The target is a type IV restriction endonuclease Mrr domain-containing protein from unclassified archaea, or possibly one domain of it.

Target sequence: MGSAIINPLKSGKNYSLMELLAKLENCDWKDFEQIISEVFETHNYKSFWNVNLTINGKRRQFDVVSVKNAKHLLIECKKWGNKKSRLSALRNAAVKHKEKCGFYKEFVNQDVLPVIIIYNDECVKELENVYVVPLNKLNDFILGLP

Starting minibinder sequence: MKVDLDAKIFFIRIFLFSIEEYLAKLEKIIKKLSKSSSDKEKYKKYKYYLKKYKKTRKKLQKRLKKYEKQLKQ

Computed backbone of the complex, before any changes:
Amino acid sequence: MGSAIINPLKSGKNYSLMELLAKLENCDWKDFEQIISEVFETHNYKSFWNVNLTINGKRRQFDVVSVKNAKHLLIECKKWGNKKSRLSALRNAAVKHKEKCGFYKEFVNQDVLPVIIIYNDECVKELENVYVVPLNKLNDFILGLP
Amino acid sequence: MKVDLDAKIFFIRIFLFSIEEYLAKLEKIIKKLSKSSSDKEKYKKYKYYLKKYKKTRKKLQKRLKKYEKQLKQ
Repeated sequence: MGSAIINPLKSGKNYSLMELLAKLENCDWKDFEQIISEVFETHNYKSFWNVNLTINGKRRQFDVVSVKNAKHLLIECKKWGNKKSRLSALRNAAVKHKEKCGFYKEFVNQDVLPVIIIYNDECVKELENVYVVPLNKLNDFILGLP
Repeated sequence: MKVDLDAKIFFIRIFLFSIEEYLAKLEKIIKKLSKSSSDKEKYKKYKYYLKKYKKTRKKLQKRLKKYEKQLKQ
């Protein structure tokens, strides 16, 4: 079902896509979410970072929300270092993120795509119906979206 | 529905973004139709939708400014 609402491009042209991807490899953690948001902006998404929503008296925070053509990508950023049992921790994060995205989906009533962005490629593409995307595959992931 | 001010602002910004995308497509279509002069009924129809969505954009922009002012207080 196509959306009746069509949005304009708001393009920030401070940095190219390649410059942004390079920044992601070396950025301070506190800039990570903003740079991810800007990467999506180079792909004509409208993106927001550190999104805090209070709905029904409960505050929920999303690292990045990117929107294009009535599709909402809800993005959790995990810059985890070397941790034992990364898969179980990642699965737990996916469960929690999926629950949070379900709440958001109730209020927008549009397509919602839960995504976790990780620093290192753990050779896992999906957990608990949440996409898992390493940084080195982020650009290809975005280009593969409809 | 219990959607607080911060959520109202966020969702209005998204809706405005979606409206801008649609307006851009409408203007492109209308420009092509005005050059060809071949289908006056389609031209009038798209002009009507352009006017309607520009009106909606203005209403949402006003509401957004009102909510943003309330958030600062």

Every structure and binding effect described here is a computed prediction, and none has been measured.

What happens when the binder's first helix receives the swap Glu21Ser? The variant scores below the starting design, which remains the reference. Glu21 only grazes the target's Lys68 and Asn69, yet with serine the binder has no reliable pose. A long acidic side chain may suit the nearby lysine, but such light contact explains little.

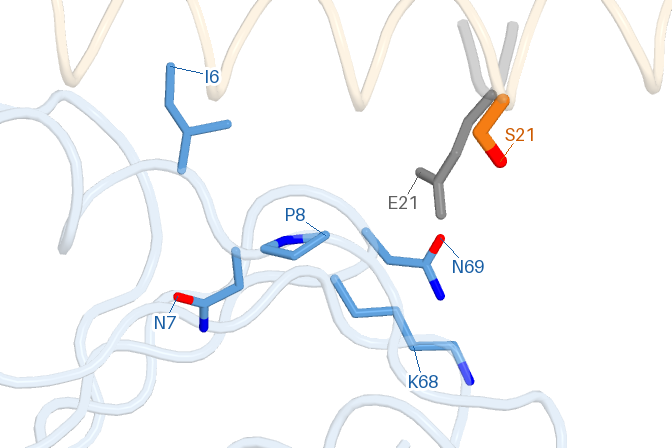
Glu21Ser near the target's Lys68 and Asn69, with the old side chain in gray, the new one in orange and target residues in blue. Each close-up shows one of several predicted models, with close polar atoms joined by dashes; only those that persist from model to model count as bonds in the text.

How does the same helix respond to Phe11Asn? This swap is predicted to weaken binding and is dropped. Phe11 lies against a hydrophobic patch formed by the target's Tyr104, Phe107 and Val108. Asparagine is short and polar, probably a poor cover for that surface, and the variant cannot be placed with confidence.

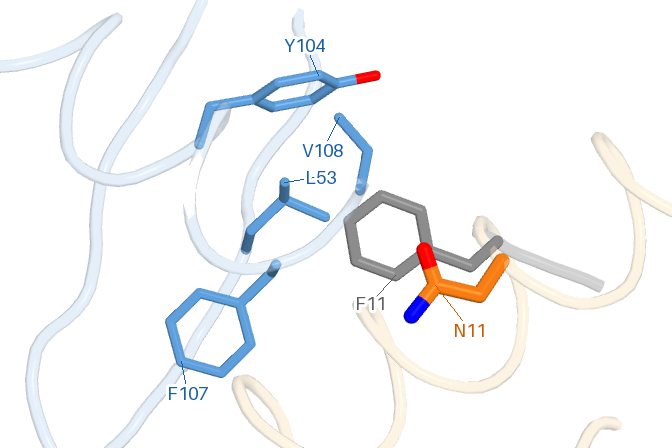
Phe11Asn laid onto the reference pose, beside the target's Tyr104, Phe107 and Val108.

What about Phe11Arg? It is predicted to strengthen binding and becomes the reference. Arg11 gives up the ring's packing on the target's Tyr104 and Val108, but still rests on Phe107 and hydrogen-bonds to its backbone. Unlike asparagine, arginine has a long hydrocarbon stem ahead of its polar tip, which may let it do both jobs. The pose also shifts, bringing the binder's Met1 against the target's Glu106 and the binder's Ala7 against Phe107.

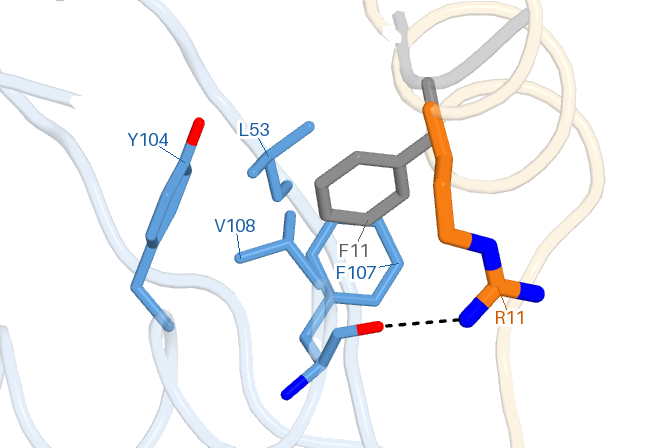
Phe11Arg with the target's Leu53, Tyr104, Phe107 and Val108.

One helical turn along, what does Phe15Tyr do? The variant scores above the reference and replaces it. Phe15 packs against the target's Val108 and Gln110. Tyrosine keeps the Gln110 contact and trades the Val108 packing for a hydrogen bond to that residue's backbone. The added hydroxyl is the likely benefit, since it lets an aromatic ring engage a polar group at the end of a target helix.

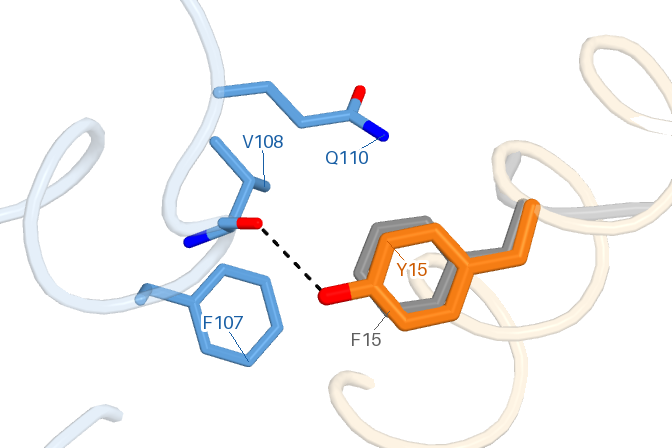
Phe15Tyr beside the target's Phe107, Val108 and Gln110.

How does the combination Met1Asp/Arg11Glu/Arg13Gln/Glu21Gln fare? It is predicted to be strongly deleterious and is discarded. In the reference, Met1 lies on the target's Ile55, Glu106 and Phe107, Arg11 bonds to the Phe107 backbone, Arg13 brushes Ile6, and Glu21 now bonds to the Asn69 backbone. The variant has no dependable pose. Acids at positions 1 and 11 seem ill suited to the surface around Phe107, though no single swap can be blamed.

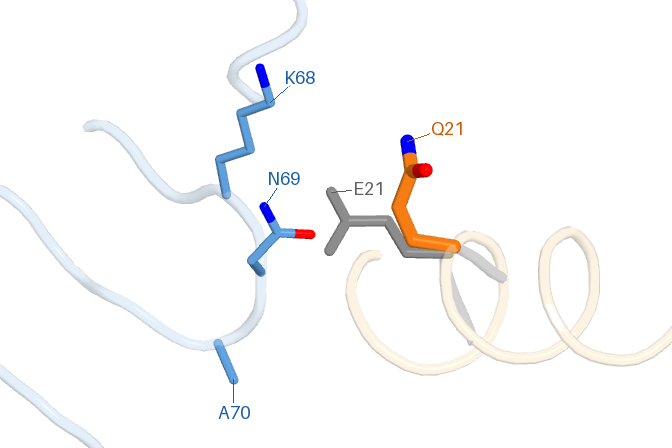
Glu21Gln laid onto the reference pose, near the target's Lys68, Asn69 and Ala70.

And the mostly bulkier or greasier set Met1His/Asp4Thr/Arg11Leu/Glu21Trp? It scores far below the reference, which stays in place. Besides altering Met1, it changes Asp4, which packs and hydrogen-bonds at the target's Thr54, and replaces the residues that bond to the backbones of the target's Phe107 and Asn69. No convincing complex emerges. Leucine's side chain cannot hydrogen-bond as arginine's does, but that is only one possible cause.

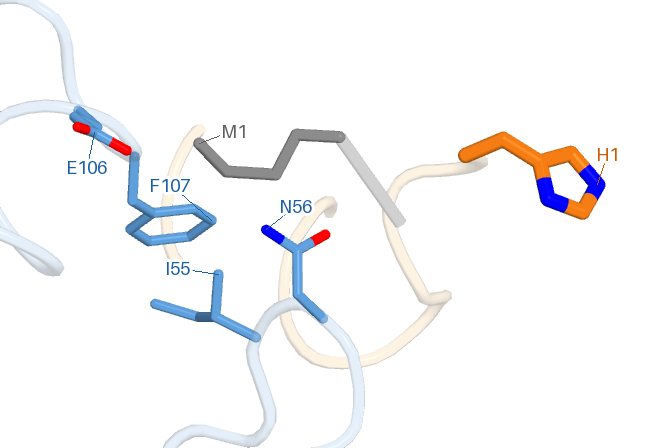
Met1His laid onto the reference pose, among the target's Ile55, Asn56, Glu106 and Phe107.

What is the effect of Ser18Arg, further along the first helix? Predicted binding weakens sharply, and the swap is rejected. Both serine and arginine merely skim the target's Ala70 and Gln110, so the differences lie elsewhere. The binder's Asp4, Arg11 and Tyr15 lose hydrogen bonds to the target's Thr54, Phe107 and Val108, respectively, while the binder's Asp6 picks up contacts with Leu53 and Thr54. The large side chain may nudge the helix out of its preferred seat.

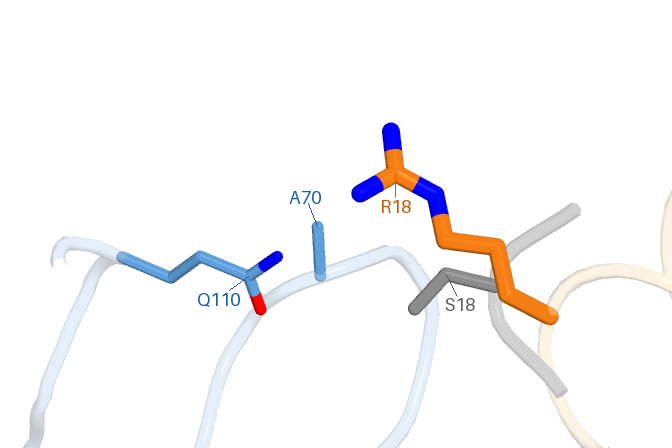
Ser18Arg next to the target's Ala70 and Gln110.

Where does Ala7Trp/Arg13Tyr/Phe17Leu/Lys25Gly land? Far below the reference, so none of it is kept. Before the swaps, Ala7 sits on the target's Phe107, Arg13 lightly touches Ile6, Phe17 packs on Lys46, and Lys25 hydrogen-bonds to Asn69. Afterward the binder's placement is uncertain. Tryptophan could crowd a space that fits alanine, and glycine both removes a bonding side chain and tends to loosen helices, but these effects cannot be separated.

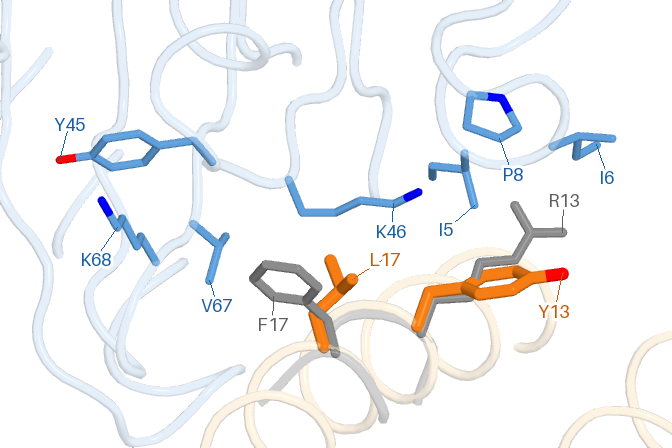
Phe17Leu and Arg13Tyr laid onto the reference pose, near the target's Ile6, Lys46 and Val67.

What does Ala7Thr do by itself? It is predicted to be deleterious, and alanine stays. Threonine keeps the contact with the target's Phe107, adds packing on Leu53 and hydrogen-bonds to the Thr54 backbone. The binder's Phe10 also reaches Phe107, while Tyr15 loses its packing on the target's Gln110. The added contacts do not account for the outcome. Threonine's branched side chain is less comfortable in a helix than alanine's, which may be part of the cost.

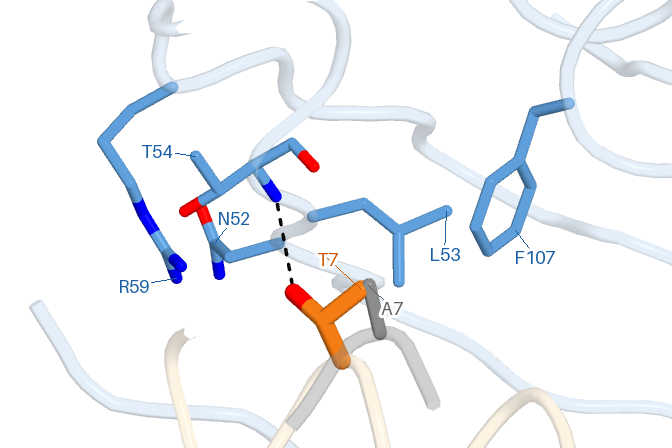
Ala7Thr with the target's Leu53, Thr54 and Phe107.

Does Leu71Phe, near the end of the binder's second helix, make a difference? The variant scores below the reference and is set aside. Neither leucine nor phenylalanine has a steady contact with the target, so the interface offers no explanation. An effect on the binder's own packing is possible.

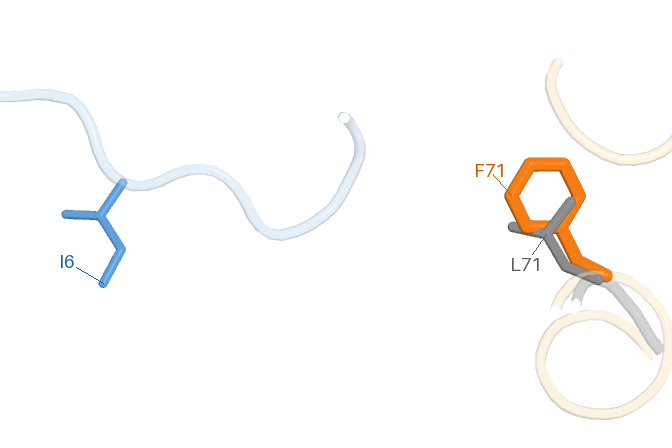
Leu71Phe, shown with the target's Ile6.

What comes of Met1Gln/Phe10Met/Arg11Ser/Glu21Asp? The set is predicted to weaken binding greatly, leaving the reference unchanged. Phe10 normally nestles among the target's Phe48, Val51, Leu53, Val65 and Tyr104, and flexible methionine may fill that site less well. The shorter residues at 11 and 21 might also miss the backbones of the target's Phe107 and Asn69, and glutamine makes position 1 more polar. Without a trustworthy pose, these remain guesses.

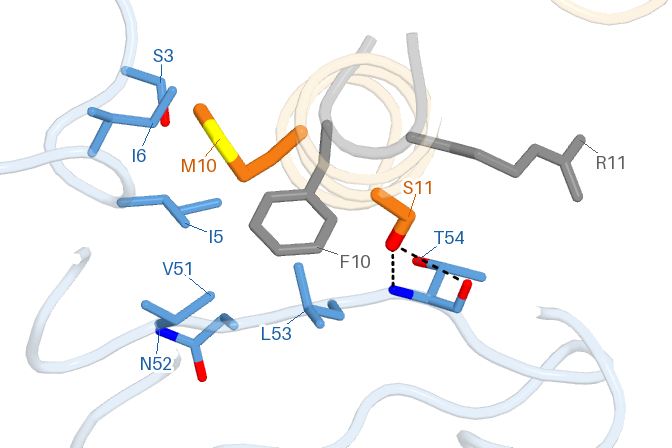
Phe10Met and Arg11Ser near the target's Ile5, Val51 and Leu53.

How does the binder take Phe17Gly? This variant falls far below the reference and is dropped. The Phe17 ring leans on the target's Lys46, whose hydrocarbon stem offers a nonpolar surface. Glycine leaves nothing to pack there and adds flexibility in mid-helix, and either change could explain why no clear pose is found.

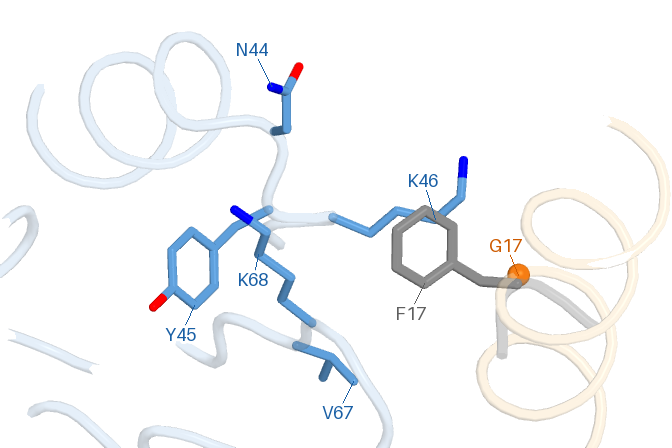
Phe17Gly beside the target's Tyr45, Lys46 and Val67.

What if two acids are lengthened, as in Asp4Glu/Asp6Glu? The pair is predicted to be highly deleterious and is not adopted. Asp4 packs on the target's Thr54 and hydrogen-bonds with it, including backbone to backbone, whereas Asp6 just grazes the target's Ile5. Charge is preserved, yet the variant has no well-defined pose. The extra length may upset the fit at Thr54 in this particular design.

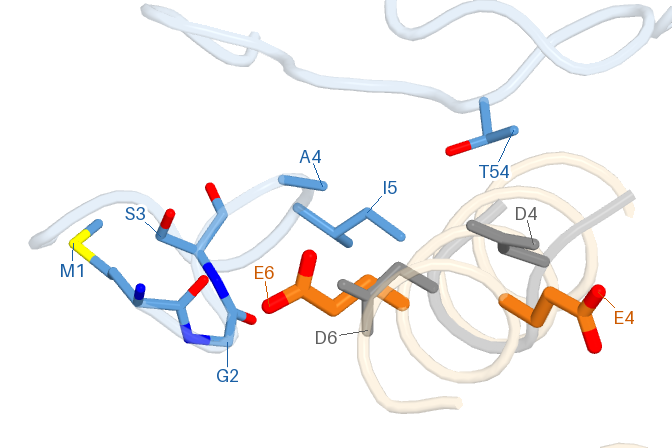
Asp4Glu and Asp6Glu near the target's Ala4, Ile5 and Thr54.

What does an added hydroxyl do in Phe17Tyr? It brings a large predicted loss of binding, so phenylalanine is retained. Tyrosine could in principle lie on the target's Lys46 as the original ring does, but the complex is no longer modelled with confidence. Together with the glycine result, this suggests a site that needs a nonpolar ring and has little room for a polar tip.

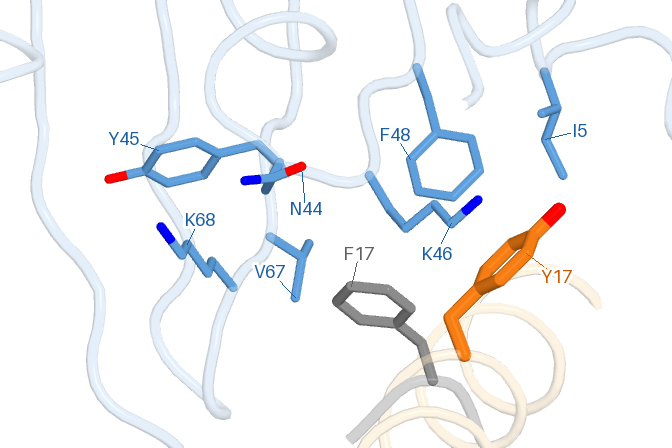
Phe17Tyr among the target's Lys46, Phe48 and Val67.

Can one hydrophobic residue stand in for another in Phe10Ile? The variant scores far below the reference and is rejected. Phe10 spans the target's Phe48, Val51, Leu53, Val65 and Tyr104, while isoleucine yields no reliable pose. This swap comes alone, so it shows that hydrophobicity is not enough. The site probably calls for the reach and flat shape of the ring.

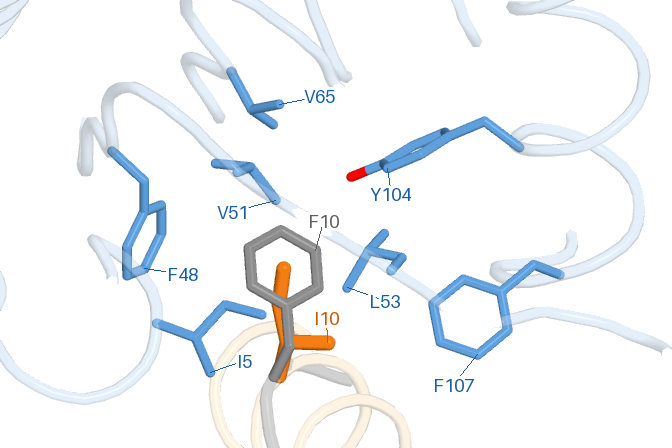
Phe10Ile laid onto the reference pose, among the target's Phe48, Val51, Leu53, Val65 and Tyr104.

How does Asp6Glu/Ile14Thr compare? It is predicted to be beneficial and becomes the reference. Where Asp6 only brushed the target's Ile5, Glu6 packs on it and forms a salt bridge with the target's Arg59. Thr14 keeps isoleucine's contacts with the target's Phe48, Val67 and His72, using a smaller, more polar side chain with the same branching. The salt bridge is an appealing explanation, but Asp6Glu was also in an unfavorable pair, and neither swap is tested alone.

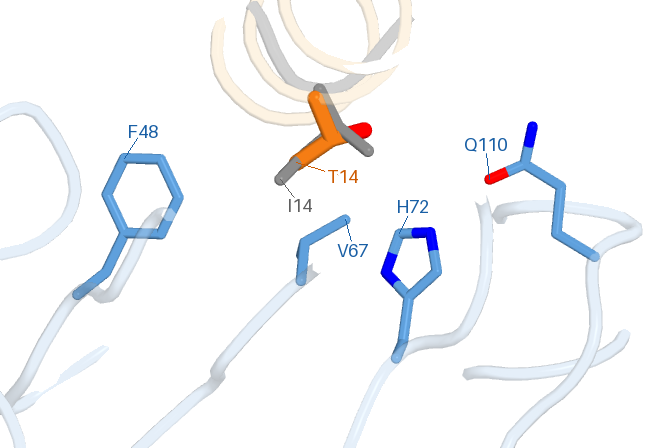
Ile14Thr against the target's Phe48, Val67 and His72.

What follows from Val3Gly/Asp4Glu/Ser18Thr/Ile19Val? This set is predicted to strengthen binding and is carried forward as the reference. Gly3 gives up valine's packing on the target's Phe107 and only skims Thr54. Asp4 had hydrogen bonds to the target's Thr54 and, by now, a salt bridge with Arg59. Glu4 instead packs on Thr54 and Ile55 and bonds to the backbone of Asn56 and Gly57.

Meanwhile the binder's Met1 leaves the target's Asn56 and Phe107, and the binder's Lys2 loses its backbone bond to Asn56. Thr18 rests on the target's Ala70, as serine did in the outgoing reference, and position 19 has no steady contact before or after. Glycine may free the binder's N-terminus to accommodate Glu4, which fared poorly earlier, although the gain can only be credited to the whole set.

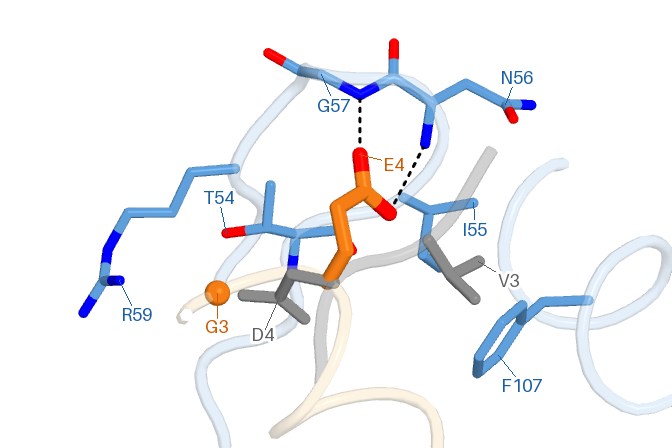
Asp4Glu and Val3Gly near the target's Thr54, Ile55, Asn56, Gly57 and Phe107.

What happens when the original ring returns in Arg11Phe/Lys25Gln? The variant scores far below the reference and is discarded. Arg11 packs on the target's Phe107 and Val108 and bonds to the Phe107 backbone, while Lys25 hydrogen-bonds to the target's Asn69. With both replaced, the pose becomes uncertain. This agrees with the earlier preference for arginine over phenylalanine, though the lysine swap may contribute.

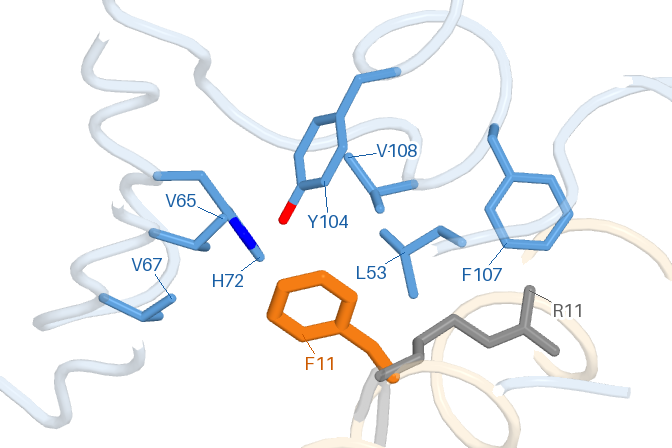
Arg11Phe near the target's Tyr104, Phe107 and Val108.

The best design overall carries Val3Gly/Asp4Glu/Asp6Glu/Phe11Arg/Ile14Thr/Phe15Tyr/Ser18Thr/Ile19Val. It scores far above the starting design, and its interface is predicted with confidence.

Final sequence: MKGELEAKIFRIRTYLFTVEEYLAKLEKIIKKLSKSSSDKEKYKKYKYYLKKYKKTRKKLQKRLKKYEKQLKQ

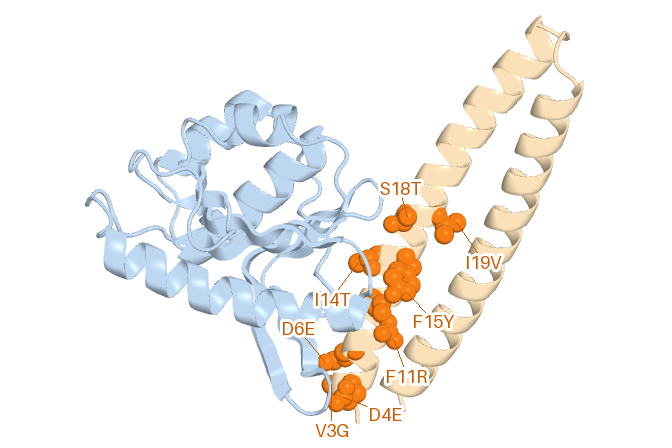
The final complex, with the target in pale blue, the binder in pale orange and side chains that differ from the start as orange spheres.

For this target, the predictions favor one helix with a nonpolar center and hydrogen bonds around its edges. The binder's Phe10 fills the site formed by the target's Phe48, Val51, Leu53, Val65 and Tyr104, and Phe17 lies on Lys46 and Val67. Both are best left as phenylalanine. Smaller binder residues complete the fit: Ala7 on the target's Leu53 and Phe107, Thr14 on Phe48, Val67 and His72, and Thr18 on Ala70.

At the edges, the favored side chains are long enough to reach the target's backbone. The binder's Arg11 bonds to Phe107 and Tyr15 to Val108, each supported by a single swap. Glu21 bonds to the target's Asn69, as does Lys25, though that lysine is never changed alone. Glu4 reaches the target's Asn56 and Gly57, but is favored only alongside other swaps. The same caution applies to Glu6, whose salt bridge is not among the final design's steady contacts.

The predictions argue against isoleucine at binder position 10, glycine or tyrosine at 17, a short polar residue at 11 or 21, threonine at 7 and a residue as large as arginine at 18. Extra contacts alone do not ensure better predicted binding, and a hydroxyl seems to help only where the site has room and a partner for it.